Replacements in a minibinder against a DUF4442 domain-containing protein

Target, a DUF4442 domain-containing protein from Vibrionaceae: MDSRVAQANKLLKRFAQEKVKLIDYCEPEIVEISDEHLSLKIPLNDKTKNHLESMYFGALAIGADVAAGLLAMEMAGHSGMDVSLAFKSVQGEFFRRPEADVVFSCYQGSMIREMLDRSCMTGERINEPVSITVTCPDKDGNEPVASFSLTLSLKVASPVAQQQTGS

Starting minibinder, 74 residues: MKKRKKYLRIRFTIPPEYLFKVAGILEQFQDDKEKVRRGEMSAEELERRIKEELRKHGLDEAVEVSVEYVYVEN

In silico complex, binder last:
């Protein structure tokens, strides 16, 4: 039983319902989460598809945004850190039409943890690019249909006692 | 006959407060994106149309957009 995935999905649902109803409308689901990566699925259905039977750009942006930020939120909550998250920019590249359920993957958990630790120690806002790979496994396997690069910006707003972990 | 695969790369830099407004604007160009993929419109013309729509919404200085071909050899 993977309670981390279940707890992460509860966090996502609460955040979406309370802060960003467009996220909730897209019915996102975390399908995998670990210290290193997160994979998020958005179903292709009547709510998320355009007239070309492909996922709306807005839904793709939502998926990328959530995939890039949620791991940081989950890590911060687990560590008792109060963190301010934002994105400075969103860049995207599109290769194929997303014509099935879409999976958004972030593999940069180590970098995100480093950002949190640095902000906690320095009190400064840290900005780093986060790469999101977008796939349609049921249609295109592992071939990316798009990619996003988001400049994740975070600051630990109320640092509590923090320990630096050795190498 | 065309032998190279050609991908359309749309790059944008969007301030966070405008993300969803710009997403709605960009959605208006899905048919044009398909025309570019089919060779019926140039990447330059698509870029120009997107920038003009952003300008109509007062976003032309806040949002950066570029459209280019990326070629992949088979």

The target site comprised a strand from Phe87 to Phe94, nearby Phe148, a helical surface bearing Phe57, Ala61, Ile62 and Asp65, and loops around Asn50 and Arg97. The binder met it with its first strand and first helix. All structures and outcomes described here were computed, and none was measured experimentally.

Round 1 tested Phe20Met/Glu27Gln in the binder helix. Phe20 had touched target Leu22 and Ile62, while Glu27 lay against target Tyr56 and hydrogen-bonded to target Asn50 and the Phe57 backbone. The modelled interface deteriorated, and the starting design remained the running best. No reliable pose emerged, so neither replacement could be singled out.

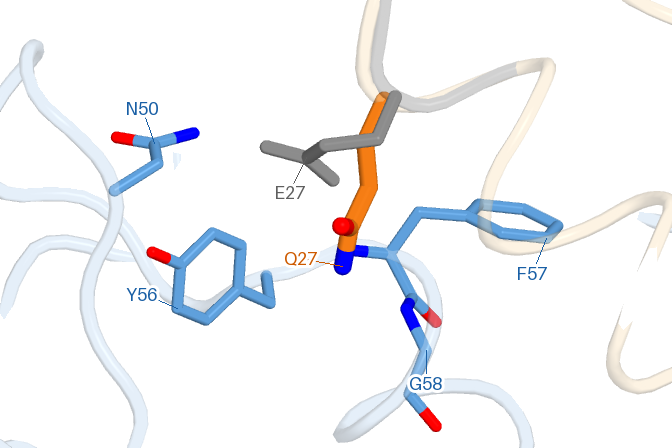
Glu27Gln, overlaid on the earlier pose near target Asn50, Tyr56 and Phe57, with the old side chain gray, the new one orange and target residues blue. Here and below, any dashes link polar atoms that lie close in one sampled model; the discussion ignores those that don't recur across predictions.

Round 2 introduced Leu8Pro/Glu68Ile. Leu8, on the first strand, had grazed target Phe94, and Glu68, on the second, had no persistent target contact. The variant came out ahead in the prediction and became the running best. Neither new side chain engaged the target much, but binder Ile10 gained a backbone hydrogen bond with target Phe94, and binder Arg9 replaced Tyr7 against target Phe95. Better pairing between the strands may explain the gain.

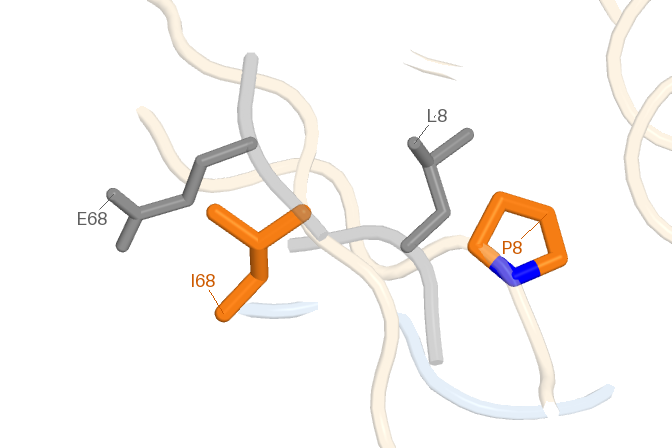
Leu8Pro/Glu68Ile, with no target residue near enough to draw.

Round 3 placed Arg9Trp/Phe12Gln in the first strand. Arg9 had touched target Phe95 and formed a salt bridge with target Glu93. Phe12 had contacted target Gln91, Gly92 and Phe148, pairing its backbone with Gly92. The modelled interface deteriorated sharply. The binder could not be placed with confidence, plausibly because a charge pair and an aromatic anchor had been removed together.

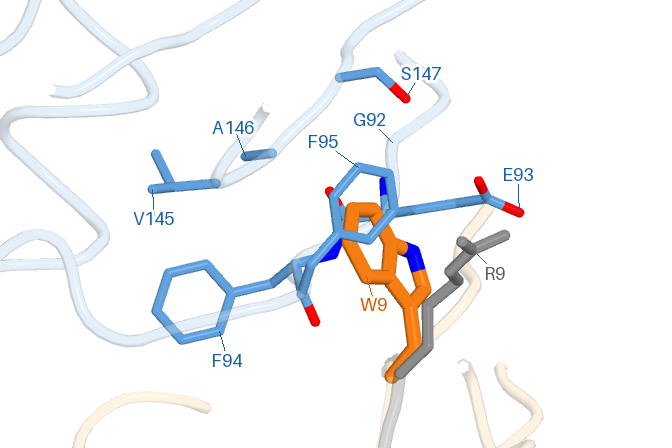
Arg9Trp, overlaid on the earlier pose beside target Glu93, Phe94 and Phe95.

Round 4 tried Pro8Met/Arg9Asp, where the proline had brushed target Phe94 and Phe95 and the arginine had engaged target Glu93 and Phe95. This pair came out behind in the prediction. Asp9 sat close to target Glu93, and binder Ile10 lost its backbone bond, although binder Tyr7 returned to target Phe95. Repulsion between the carboxylates probably contributed.

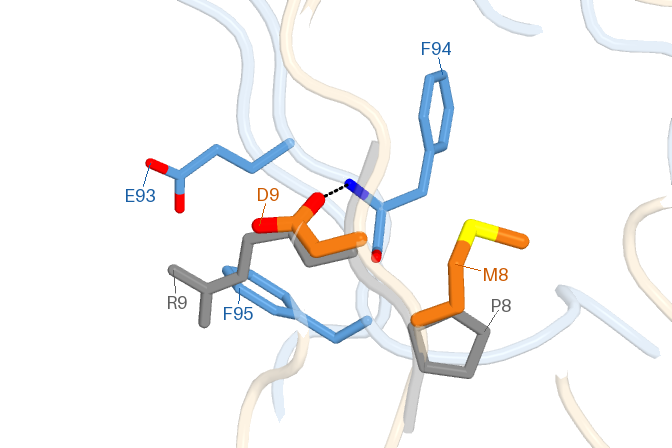
Pro8Met/Arg9Asp with target Glu93, Phe94 and Phe95.

Round 5 combined strand and helix replacements in Ile14Glu/Leu26Tyr. Ile14 had paired its backbone with target Val90, and Leu26 had rested on target Phe57. The variant came out far behind in the prediction. Its pose was uncertain, but a charge beside valine and a bulkier side chain beside phenylalanine may each have suited this nonpolar surface poorly.

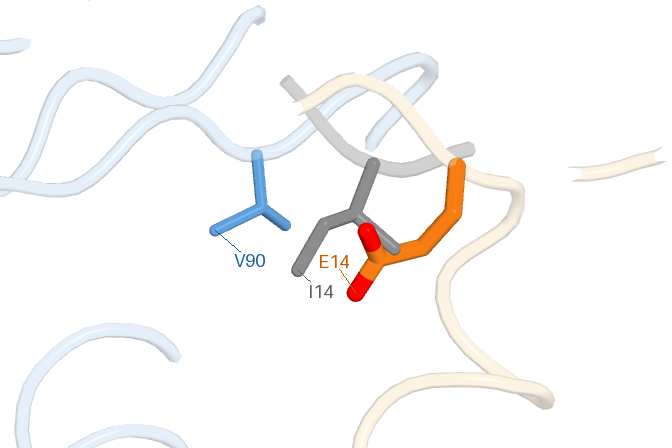
Ile14Glu beside target Val90.

Round 6 tested Pro8Gly/Ile14Leu. Pro8 had only skimmed target Phe94 and Phe95, and Ile14 had met target Val90 through the backbone. The modelled interface improved markedly, and both replacements were carried forward. Gly8 made no lasting contact, whereas Leu14 kept the backbone bond and also packed against target Val90. Binder Pro16 reached target Ser89, binder Leu26 reached target Phe94, and binder Lys33 hydrogen-bonded to the target Phe95 backbone. Leucine's shape may have let the binder settle more closely, though the flexible glycine could also have helped.

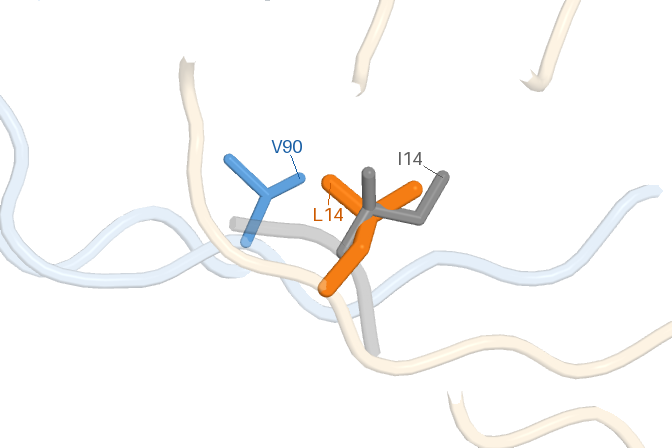
Ile14Leu beside target Val90.

Round 7 made Phe12Leu/Leu26Val. Phe12 had lain against target Gln91, Gly92, Phe94 and Phe148, and Leu26 against target Phe57 and Phe94. A large deterioration of the modelled interface followed. Leu12 retained only its backbone bond, and Val26 touched only target Phe57, while contacts elsewhere were both gained and lost. The smaller side chains probably left the target's aromatic patch underfilled.

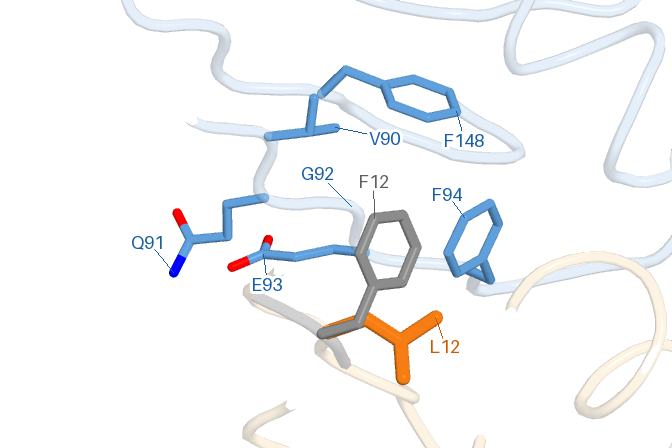
Phe12Leu with target Val90 through Phe94 and Phe148.

Round 8 examined Leu14Val alone, at the position that both packed and paired with target Val90. The variant came out behind in the prediction. Valine preserved both interactions, but binder Phe12 lost touch with target Phe148. A shorter side chain, branched next to the backbone like the original isoleucine, may have supported the neighbouring packing less well than leucine.

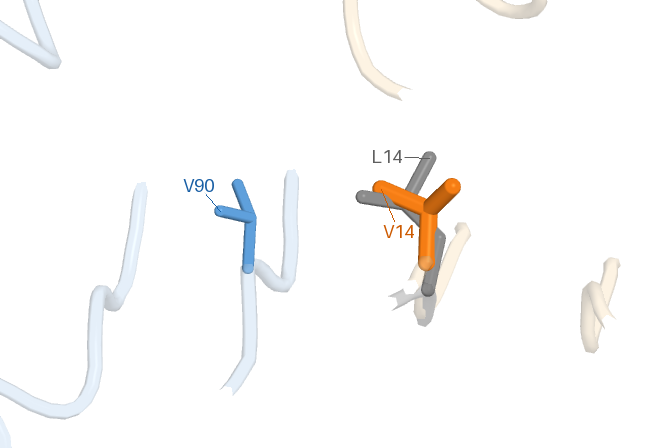
Leu14Val beside target Val90.

Round 9 put Glu27Phe/Asp31Thr into the helix. Glu27 had hydrogen-bonded to target Asn50 and the Phe57 backbone, and Asp31 to target His51. The modelled interface deteriorated greatly, and no dependable pose was obtained. Phenylalanine cannot reproduce the hydrogen bonds of a carboxylate, so the polar attachment to this target loop was probably disrupted.

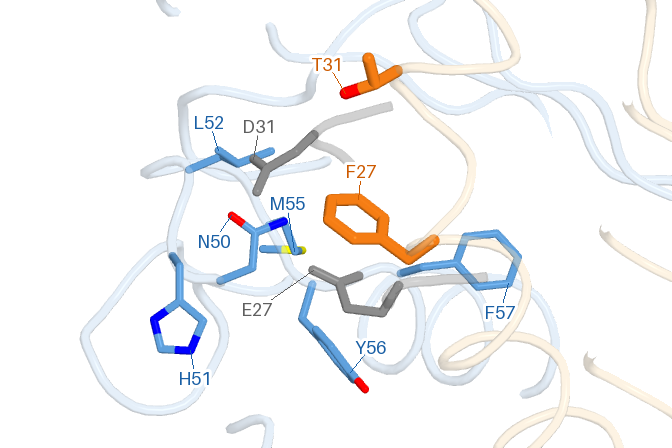
Glu27Phe/Asp31Thr near target Asn50, His51, Tyr56 and Phe57.

Round 10 tested Leu19Arg/Glu34Asp, toward opposite ends of the helix. Leu19 had contacted target Ala61 and Val90, and Glu34 had packed and formed a salt bridge with target Arg97. In the prediction, this variant came out far behind. Arg19 exchanged its nonpolar contacts for a salt bridge with target Asp65, Asp34 kept its bridge without the packing, and binder Gln30 reached target Leu52. The added charge pair apparently did not make up for the lost packing.

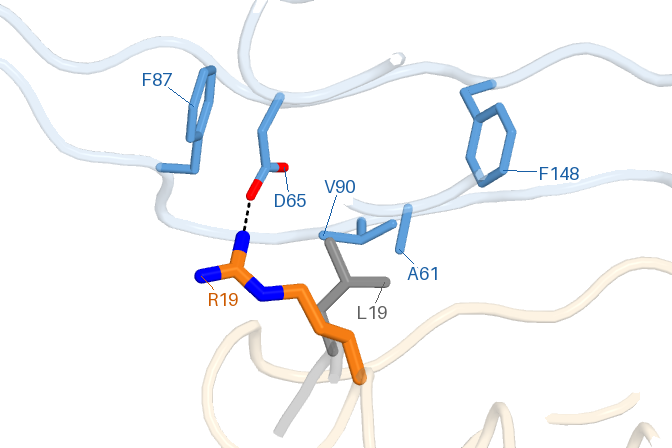
Leu19Arg among target Ala61, Asp65, Phe87, Val90 and Phe148.

Round 11 introduced Ile10Gly/Leu14Phe in the strand. Ile10 had paired with the target Phe94 backbone, and Leu14 had paired and packed with target Val90. The modelled interface deteriorated substantially. Gly10 lost the backbone bond, while Phe14 kept both interactions. Binder Leu19, Phe20 and Leu26 parted from target Val90, Ala61 and Phe94, respectively, with Phe20 now touching target Leu22. Glycine may have loosened the strand, and the large ring may have displaced the helix.

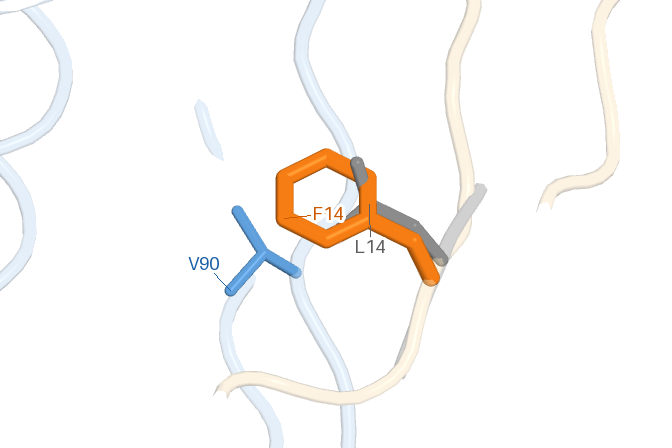
Leu14Phe beside target Val90.

Round 12 tried Leu19Ile/Gln30Met in the helix, where the leucine had touched target Ala61 and Val90 and the glutamine target Phe57. The pair came out far behind in the prediction. Ile19 kept the same partners, but Met30 had no stable contact. Although binder Phe12 reached target Val90, binder Ile10 lost its backbone bond, and binder Phe20 and Leu26 lost some packing. Even these mild replacements seemed to alter how the binder sat.

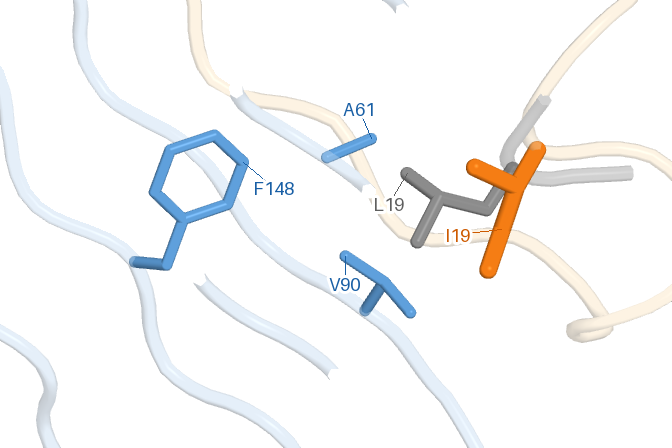
Leu19Ile with target Ala61, Val90 and Phe148.

Round 13 made Thr13Asn/Glu27Ile. Thr13, in the strand, had rested on target Gln91, and Glu27 had engaged target Asn50, Tyr56 and Phe57. The modelled interface deteriorated severely, leaving no trustworthy pose. Every variant lacking Glu27 shared that uncertain placement, which suggested a role for its carboxylate, although it was never replaced alone.

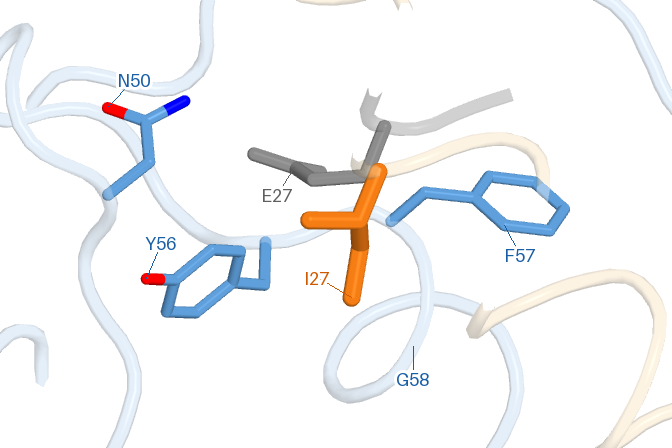
Glu27Ile near target Asn50, Tyr56, Phe57 and Gly58.

Round 14 examined Lys33Trp alone, at a helix position that had hydrogen-bonded to the target Phe95 backbone. The variant came out ahead in the prediction and became the running best. Trp33 packed against target Phe57, Phe94, Phe95, Arg96 and Arg97, and binder Ile10 added packing on target Phe94. The broad indole ring probably covered enough aromatic and arginine surface to outweigh the lost hydrogen bond.

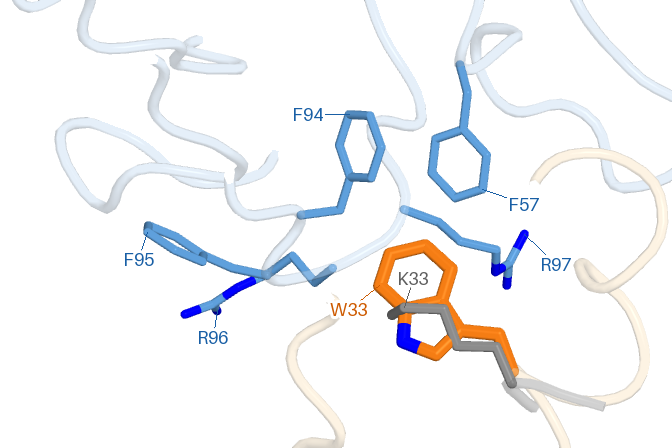
Lys33Trp among target Phe57, Phe94, Phe95, Arg96 and Arg97.

Round 15 placed Arg11Glu/Phe12Asp in the strand. Arg11 had formed a salt bridge with target Glu93, and Phe12 had contacted target Gly92, Phe94 and Phe148. The modelled interface deteriorated steeply. The binder adopted a different pose, in which Glu11 had no consistent partner and Asp12 merely grazed target Lys88. Charge repulsion and loss of the aromatic ring likely disfavored the earlier arrangement.

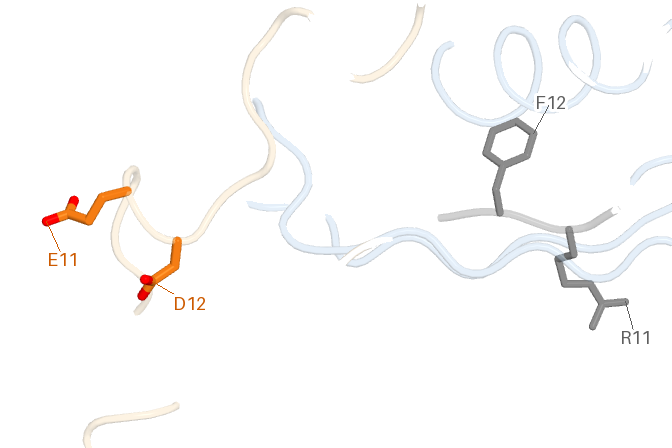
Arg11Glu/Phe12Asp, with the old binder overlaid on the new pose and no target residue near enough to draw.

The best design overall came from round 14 and carried Leu8Gly/Ile14Leu/Lys33Trp/Glu68Ile relative to the start. It came out far ahead of the starting design in the prediction, with a confidently modelled interface.

Final design: MKKRKKYGRIRFTLPPEYLFKVAGILEQFQDDWEKVRRGEMSAEELERRIKEELRKHGLDEAVEVSVIYVYVEN

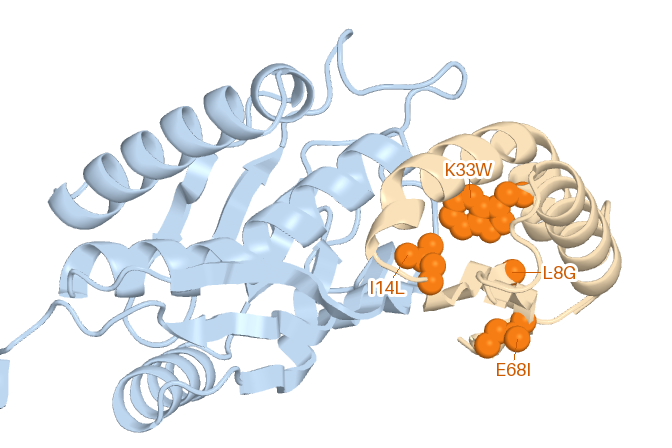
The whole final complex, with the target pale blue, the binder pale orange and side chains that differ from the start as orange spheres.

The predictions favored a binder strand whose backbone at positions 10, 12 and 14 paired with target Phe94, Gly92 and Val90. The preferred side chains there were hydrophobic: isoleucine at 10, an aromatic ring at 12, and leucine at 14, where it outperformed valine in a direct comparison. On the strand's other face, Arg9 and Arg11 complemented target Glu93.

Along the binder helix, the predictions favored leucine at 19 against target Ala61 and Val90, leucine at 26 against target Phe57 and Phe94, and tryptophan at 33, the only gain traced to a single replacement. Binder Pro16, Phe20, Ala23 and Gln30 supplied further packing, while the acidic Glu27, Asp31 and Glu34 met target Asn50, His51 and Arg97, respectively. The predictions disfavored acidic residues in the pairing strand, glycine at 10, smaller side chains at 12 and 26, aromatic bulk at 14 or 26, arginine or isoleucine at 19, and loss of the carboxylate at 27, although each of these cautions rested on paired replacements.